Side-chain replacements in a minibinder designed against tRNA-specific adenosine deaminase

The target was tRNA-specific adenosine deaminase, an enzyme that converts adenosine to inosine in transfer RNA. The site comprised a helical face running from Asp25 to Asp36, together with neighboring strand and loop residues, including Thr59, Val61, Val64 and Leu158.

Target sequence: MPNTNRTPTPTGAPAPARAPDPVRDRWRAAMRLALDEAGQAVPGGDVPVGAVVLSADGTTVLGVGHNEREATGDPTAHAEVLAIRRAAAKTGQWRLSGCTLVVTLEPCTMCAGAIVLSRVDRVVYGARDEKAGAAGSLWDVVRDRRLNHRPEVIEGVLAEECAALLTDFFRGR

Starting binder sequence: QSYEERGRGFTNEEVDEYFLLKLLHYAKTPEQKERARRLVEAKRGAPRSEAIRAYEAFLRELQ

Predicted complex (target, then binder):
Amino acid sequence: MPNTNRTPTPTGAPAPARAPDPVRDRWRAAMRLALDEAGQAVPGGDVPVGAVVLSADGTTVLGVGHNEREATGDPTAHAEVLAIRRAAAKTGQWRLSGCTLVVTLEPCTMCAGAIVLSRVDRVVYGARDEKAGAAGSLWDVVRDRRLNHRPEVIEGVLAEECAALLTDFFRGR
Amino acid sequence: QSYEERGRGFTNEEVDEYFLLKLLHYAKTPEQKERARRLVEAKRGAPRSEAIRAYEAFLRELQ
């Protein structure tokens, strides 16, 4: 059948909602919060990546972080590492069993290692990182079968907005 | 970007969840956390702009 894109949108009807995706839709609010955190990296000259760690039931933010490499001179100060450290400090234990890490950009190899060692149950990310991604793009360190922990990975939550933030940063906005 | 701009493409439930996470993040005492939960529940089903104004007012109080 031909595509009916030429049919006028009915006047007064709301635009069709995006197709439901219960797996990804669950994490959209938390990704919005991670995006807010990402924006805080920009004044210090850091690439705007943000992360949050959620409690097991998903109702409590245990830690947040944004890139701080330029701001602090710390080569390991990625959003994920900082959020994980802060969540562990808040809970008083290094194992973040049951927790979910939500991050605006696919983790690199360093952060993938931190994620596995933190014992989070789940990593949710927004934009793919085709140049350095270690959760499915260039590597899949996060789910490597040789490691002793393998979180669930959910990709593509608010992917377009996460990607746009990075594009806007590199264009000097 | 305003919260209204950031809320485009979100359901009212997603907006409520975002604000609840944010309010609970900034709440420092159990009483403030309980107030945050009650506020979001009380605004469930309210017009979006009314709910957001209430959430933002409490967020300012917490900060």

The 63-residue binder lay against the site mainly through its second helix and the preceding loop. All structures were computed, and whether a replacement strengthened, weakened or maintained binding was likewise predicted rather than measured. Each trial was made on, and compared with, the best design so far, termed the template.

Trial 1 made the replacement Leu24→Ile in the binder's second helix, where leucine only grazed target Thr59. This was expected to hurt greatly, and the variant could not be placed reliably on the target. So marginal a contact did not explain the loss, although isoleucine, which branches close to the backbone, may have suited the helix less well.

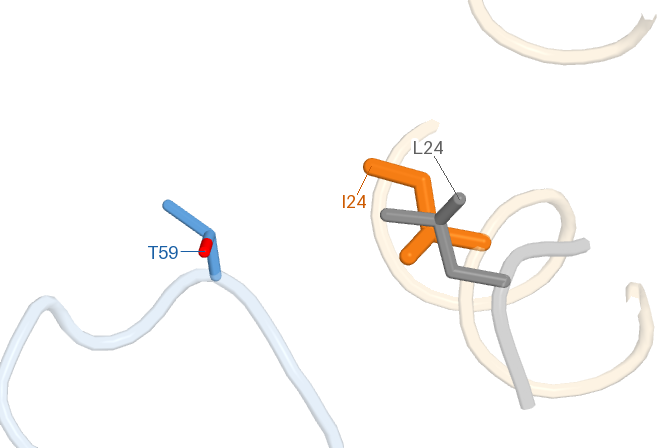
Leu24→Ile overlaid on the earlier pose near target Thr59, with the old side chain gray, the new one orange and target residues blue. Throughout, dashed lines are the polar contacts of just the one model drawn; the description keeps to bonds found in a majority of the models.

Trial 2 introduced Glu14→Val in the same helix. The glutamate formed salt bridges with target Arg18 and Arg28, rested against the latter, and lay near the like charge of target Asp25. Valine was expected to hurt severely. No dependable pose emerged, plausibly because a short hydrocarbon side chain could not pair with the arginines.

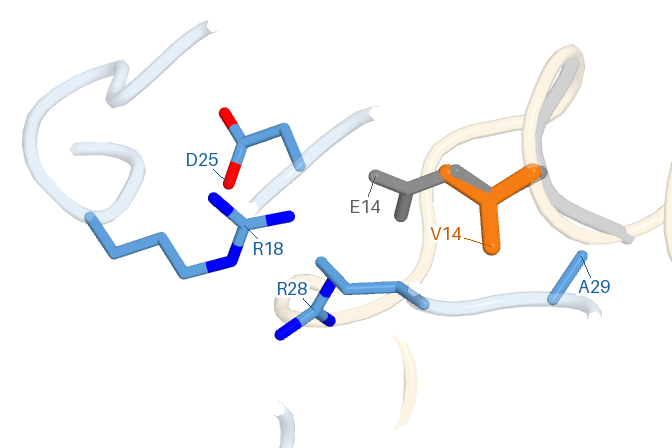
Glu14→Val overlaid on the earlier pose, with target Arg18, Asp25, Arg28 and Ala29.

In trial 3, Glu14→Gln exchanged the same arginine-paired acid for its amide. The change was expected to hurt badly, and the binder's position was again uncertain. Glutamine preserves size and hydrogen-bonding capacity, so the result pointed to a need for the negative charge itself.

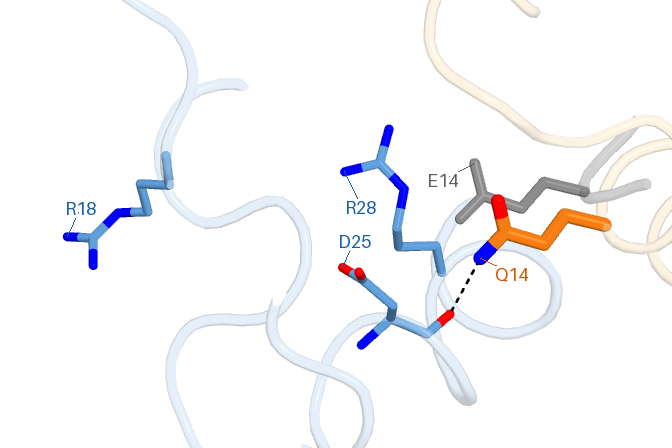
Glu14→Gln with target Arg18, Asp25 and Arg28.

Trial 4, Glu14→Lys, reversed the charge facing target Arg18, Arg28 and Asp25. It was expected to hurt considerably and yielded no reliable complex. Any attraction to the aspartate was probably outweighed by repulsion from the arginines.

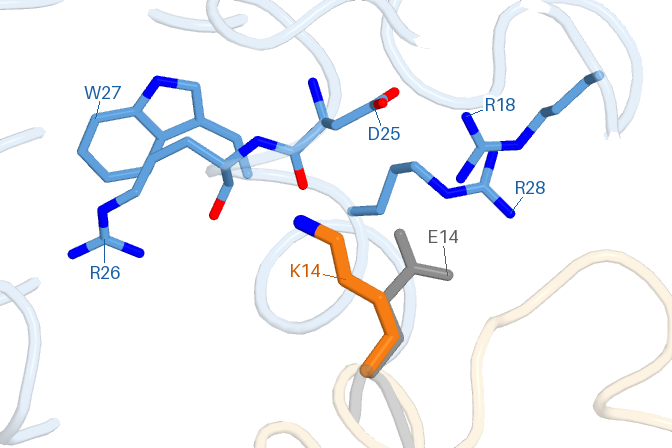
Glu14→Lys overlaid on the earlier pose, with target Arg18, Asp25, Arg26 and Arg28.

Trial 5 tested His25→Tyr farther along the second helix, where histidine lay against target Val61 and Val64. The replacement was expected to help, and the variant became the template. Tyrosine touched the same valines, and binder Tyr3 came to rest on target Arg32. The larger, less polar ring probably covered the hydrophobic valine patch more effectively.

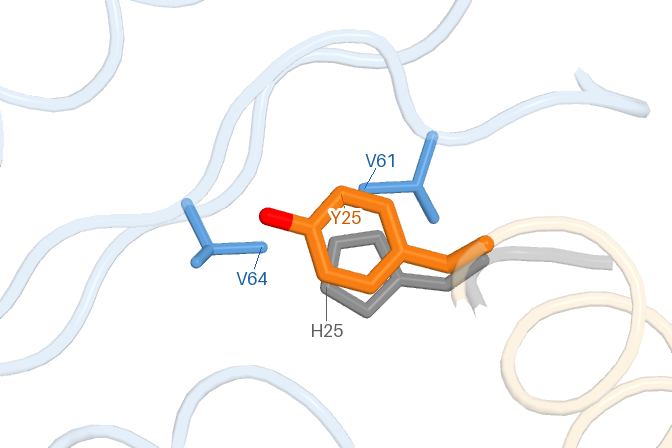
His25→Tyr with target Val61 and Val64.

Trial 6 made the replacement Lys22→Arg. This second-helix lysine leaned on target Leu33 and formed a salt bridge with target Asp36. Arginine was expected to hurt greatly. It retained both interactions, so the contacts left the result unexplained.

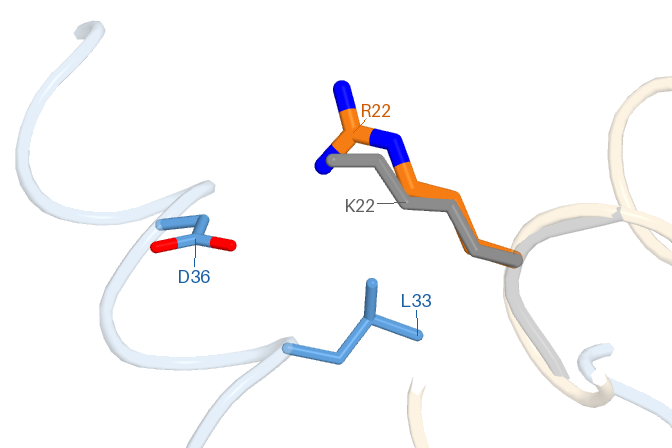
Lys22→Arg with target Leu33 and Asp36.

In trial 7, Tyr25→Trp enlarged the ring lying on target Val61 and Val64. Binding was expected to remain about the same, and tyrosine was retained. Tryptophan additionally reached target Leu62 and Gly63, which suggested that the patch had room for a larger ring but offered little reward for it.

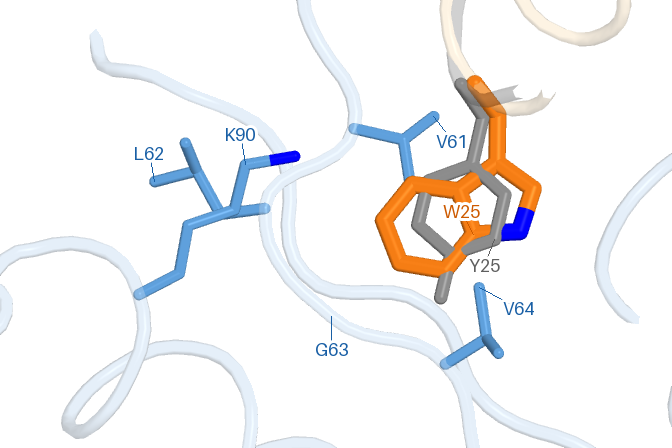
Tyr25→Trp with target Val61, Leu62, Gly63 and Val64.

Trial 8 introduced Leu21→Glu in the middle of the second helix, where leucine nestled among target Ala29, Ala30, Thr59 and Val61. This was expected to hurt severely. The model gave no trustworthy pose, consistent with the cost of burying a charge in a largely nonpolar hollow.

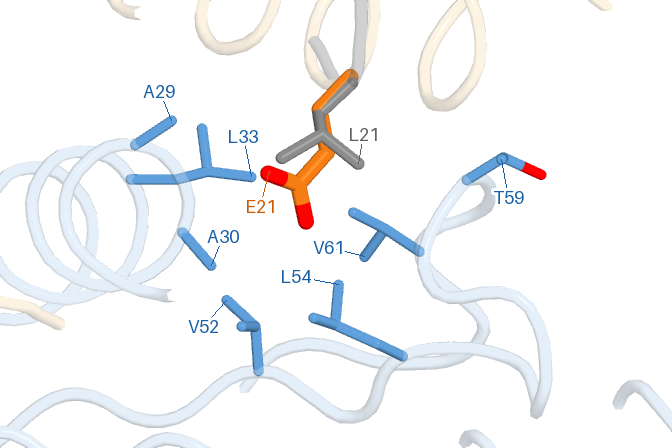
Leu21→Glu overlaid on the earlier pose, with target Ala29, Ala30, Leu33, Thr59 and Val61.

Trial 9 applied Glu14→Lys to the Tyr25 template, in which the glutamate rested on and paired with target Arg28, near target Asp25. Once more, lysine was expected to hurt greatly. It formed a hydrogen bond to the backbone of target Asp25, but the bridge to Arg28 was gone, as was that between binder Arg6 and target Asp36. The new bond appeared to be a poor substitute for charge pairing.

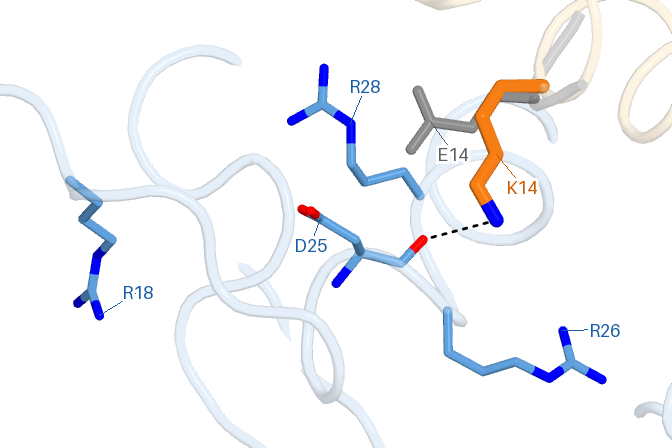
Glu14→Lys with target Arg18, Asp25, Arg26 and Arg28.

Trial 10 combined Glu17→Arg and Tyr18→Arg in the second helix. The glutamate touched target Ala29, while the tyrosine spanned target Ala29, Arg32 and Leu33 and both touched and hydrogen-bonded to target Asp36. The pair was expected to hurt. Binder Arg17 gained a hydrogen bond to the backbone of target Gly58, but binder Arg18 lost tyrosine's hold on Asp36 and sat near the like charge of target Arg32. Binder Arg6 also switched its salt bridge from target Asp36 to Asp168. Added positive charge beside an arginine-rich helix was a likely cause, though neither replacement was tested alone.

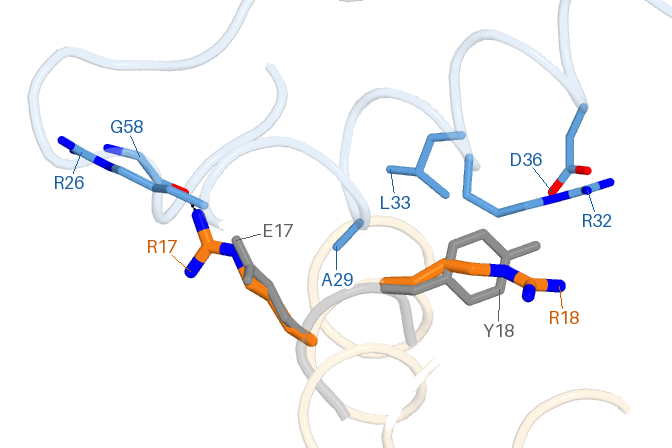
Glu17→Arg and Tyr18→Arg with target Arg26, Ala29, Arg32, Leu33, Asp36 and Gly58.

Trial 11 tested Arg6→Val in the binder's first helix. The arginine bridged to target Asp36 while lying against the like-charged target Arg32. Valine was expected to make little difference, and the template was unchanged. It made no lasting target contact, and binder Tyr3 left target Arg32. Losing an attraction and a repulsion together may have had offsetting effects.

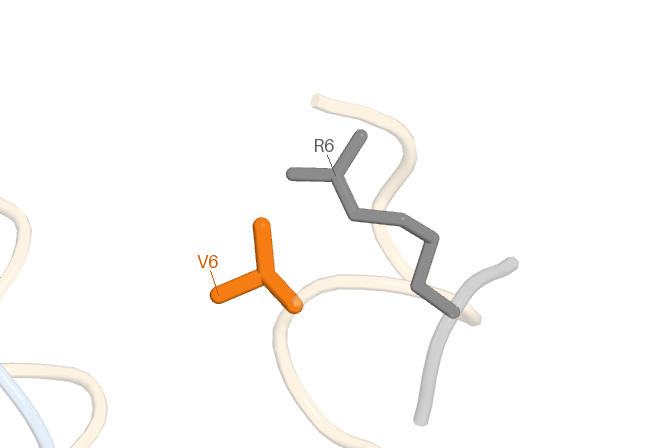
Arg6→Val with the old binder overlaid on the new pose and no target residue near enough to draw.

In trial 12, Lys22→Gly removed the side chain that met target Leu33 and Asp36. It was expected to hurt badly, and the binder could not be positioned with confidence. Glycine could supply neither interaction and may also have loosened the helix. Since arginine had fared poorly too, the position seemed to require more than positive charge.

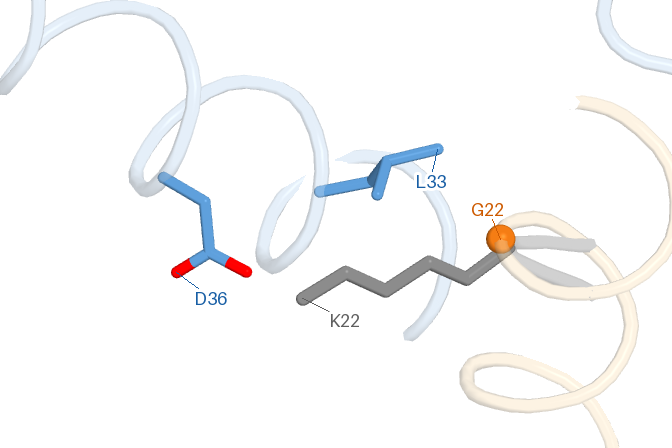
Lys22→Gly overlaid on the earlier pose, with target Leu33 and Asp36.

Trial 13 revisited Leu24→Ile, at the residue that brushed target Thr59, on the Tyr25 template. As before, it was expected to hurt greatly and gave no reliable pose. The repetition was consistent with a role for this leucine in the binder's own structure.

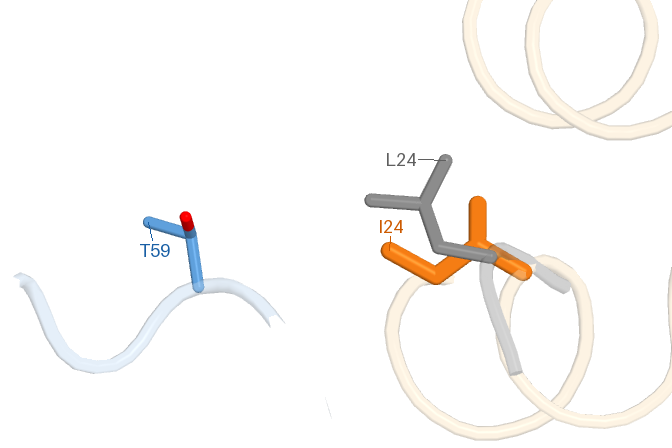
Leu24→Ile with target Thr59.

Trial 14 introduced Gln1→Met at the binder's amino terminus, which had no persistent contact with the target. Methionine was expected to help and was carried into the template. It did not engage the target either, but the pose shifted. Binder Tyr3 gained a hydrogen bond to target Arg32 and a contact with target Leu165, while binder Arg6 gave up its bridge to target Asp36 and moved away from Arg32 to meet target Ala164. The benefit was presumably indirect, and its origin was unclear.

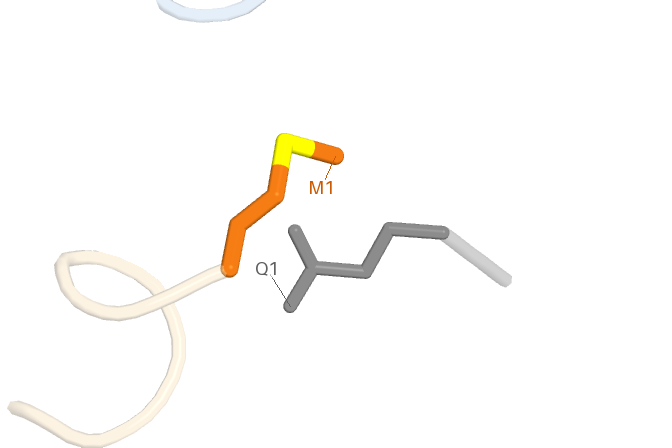
Gln1→Met with the old binder overlaid on the new pose and no target residue near enough to draw.

Trial 15 paired Phe10→Leu with Leu21→Met. The phenylalanine, in the loop before the second helix, lay against target Arg28, Arg32 and Leu158, and the leucine occupied the hollow at target Ala29, Ala30, Thr59 and Val61. Together they were expected to hurt. In a shifted pose, binder Leu10 no longer reached target Leu158, and Met21 exchanged target Val61 for Leu33. The contacts newly gained by binder Tyr3 and Arg6 also disappeared. Poorer packing at either position could have been responsible.

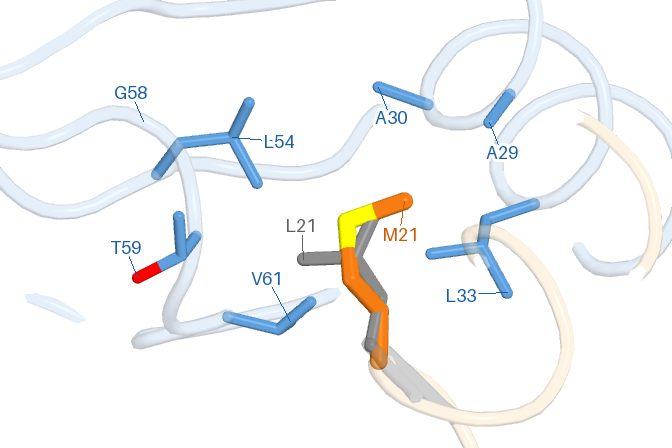
Leu21→Met with target Ala29, Ala30, Leu33, Thr59 and Val61.

Trial 16 combined Phe10→Leu, at the ring touching target Arg28, Arg32 and Leu158, with Lys22→Leu, at the lysine touching target Leu33 and Asp36. This combination was expected to hurt. Binder Leu22 kept the Leu33 contact without the salt bridge, and Leu10 fell short of target Leu158. The pose moved, with binder Arg6 returning to target Asp36 and Tyr3 losing its recent contacts. Removal of the lysine may have contributed, as its other replacements suggested, but the two effects were not separated.

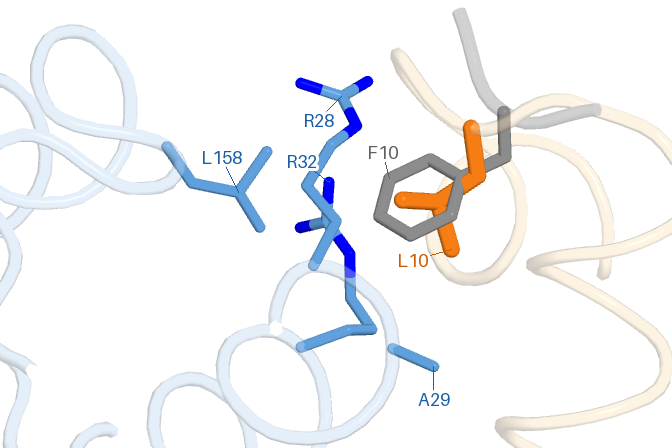
Phe10→Leu with target Arg28, Ala29, Arg32 and Leu158.

Trial 17 made the replacements Glu17→Thr and Leu21→Ile. In this template the glutamate bridged to target Arg26 and touched target Ala29, while the leucine filled its hollow between the target's alanines, Thr59 and Val61. The pair was expected to hurt severely. Threonine kept only the Ala29 contact, and in the altered pose isoleucine touched only target Leu33 and Thr59. The lost salt bridge, the poorly filled hollow and helix strain from side chains branched near the backbone were all possible causes.

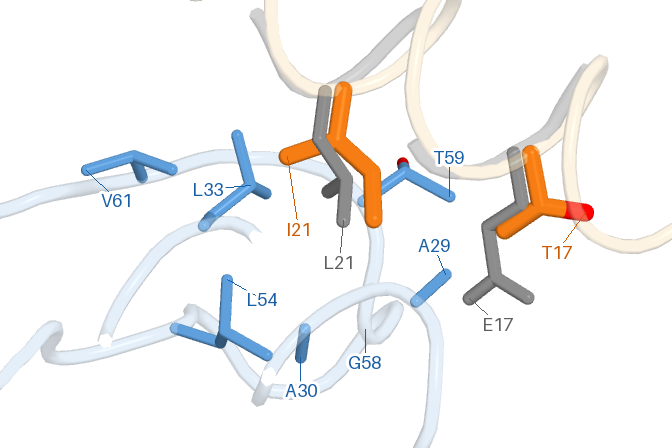
Glu17→Thr and Leu21→Ile with target Ala29, Ala30, Leu33, Thr59 and Val61.

Trial 18 tested Phe58→Leu in the binder's fourth helix, at a residue with no sustained target contact. The replacement was expected to be roughly neutral and was not kept. Leucine also stayed clear of the target, which probably accounted for the tolerance, although binder Tyr3 lost its hydrogen bond to target Arg32 and its contact with target Leu165.

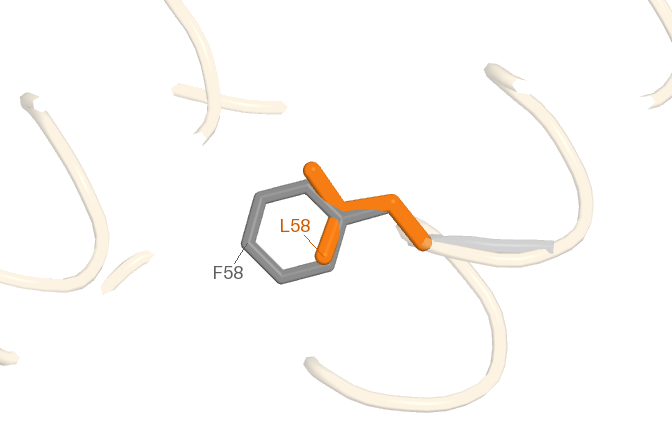
Phe58→Leu, with no target residue near enough to draw.

Trial 19 combined Gly7→Leu and Phe10→Leu. The glycine, in the first helix, made only glancing contact with target Ala17 and Glu161, and the phenylalanine lay against target Arg28, Arg32 and Leu158. The pair was expected to help, and both replacements entered the template. The pose shifted so that binder Leu7 rested on target Arg32 and binder Arg6 formed a backbone hydrogen bond with that residue. Leu10 kept both arginine contacts but not Leu158, and the contacts Tyr3 and Arg6 had gained in trial 14 were lost. The leucines may have jointly covered the nonpolar stem of Arg32, and replacing glycine may have steadied the helix, but neither replacement could be credited alone.

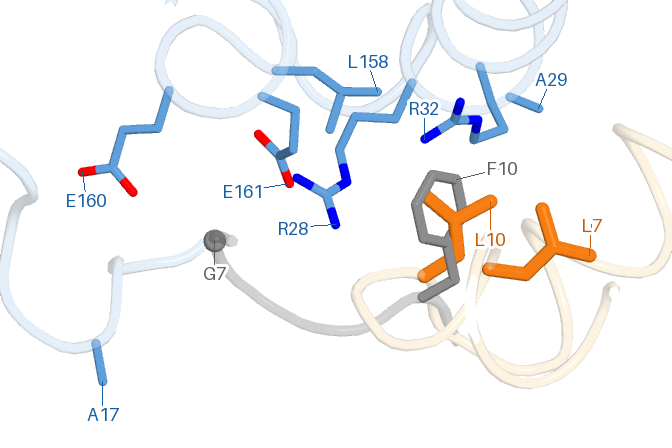
Gly7→Leu and Phe10→Leu with target Ala17, Arg28, Arg32, Leu158 and Glu161.

The best design overall was that of trial 19, carrying Gln1→Met, Gly7→Leu, Phe10→Leu and His25→Tyr. It was predicted to bind far better than the starting design, with a confidently modelled interface.

Final binder sequence: MSYEERLRGLTNEEVDEYFLLKLLYYAKTPEQKERARRLVEAKRGAPRSEAIRAYEAFLRELQ

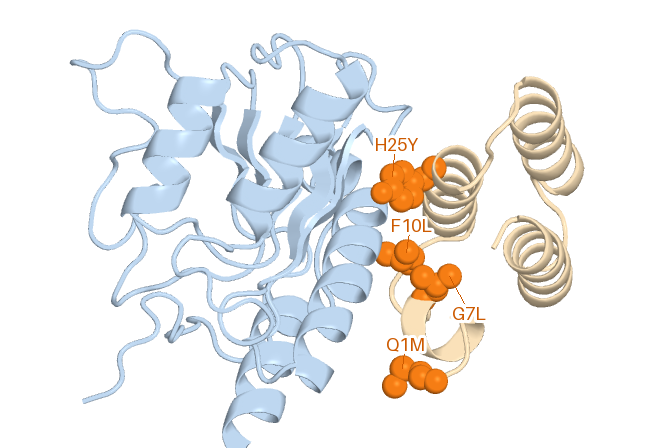
The final complex, with the target pale blue, the binder pale orange and side chains differing from the start shown as orange spheres.

Overall, the predictions favored a binder helix with a nonpolar center flanked by matched charges. The preferred binder residues were glutamate at position 14 to pair with target Arg28, leucine at 21 for the hollow around target Ala30, Thr59 and Val61, and lysine specifically at 22 for target Leu33 and Asp36. Position 25 favored a large aromatic ring over target Val61 and Val64, with tyrosine sufficient. Binder Glu17 and Tyr18, the latter hydrogen-bonded to target Asp36, appeared worth retaining, although they were changed only in combinations. Leucines at binder positions 7 and 10 were favored as a pair against target Arg32, and Met1 for reasons that remained indirect, whereas positions 6 and 58 each tolerated the replacement tried. The predictions argued against removing or reversing the charge at position 14, burying an acid at 21, adding positive charge opposite the target's arginines, and assuming that conservative exchanges such as Lys22→Arg or Leu24→Ile would be harmless.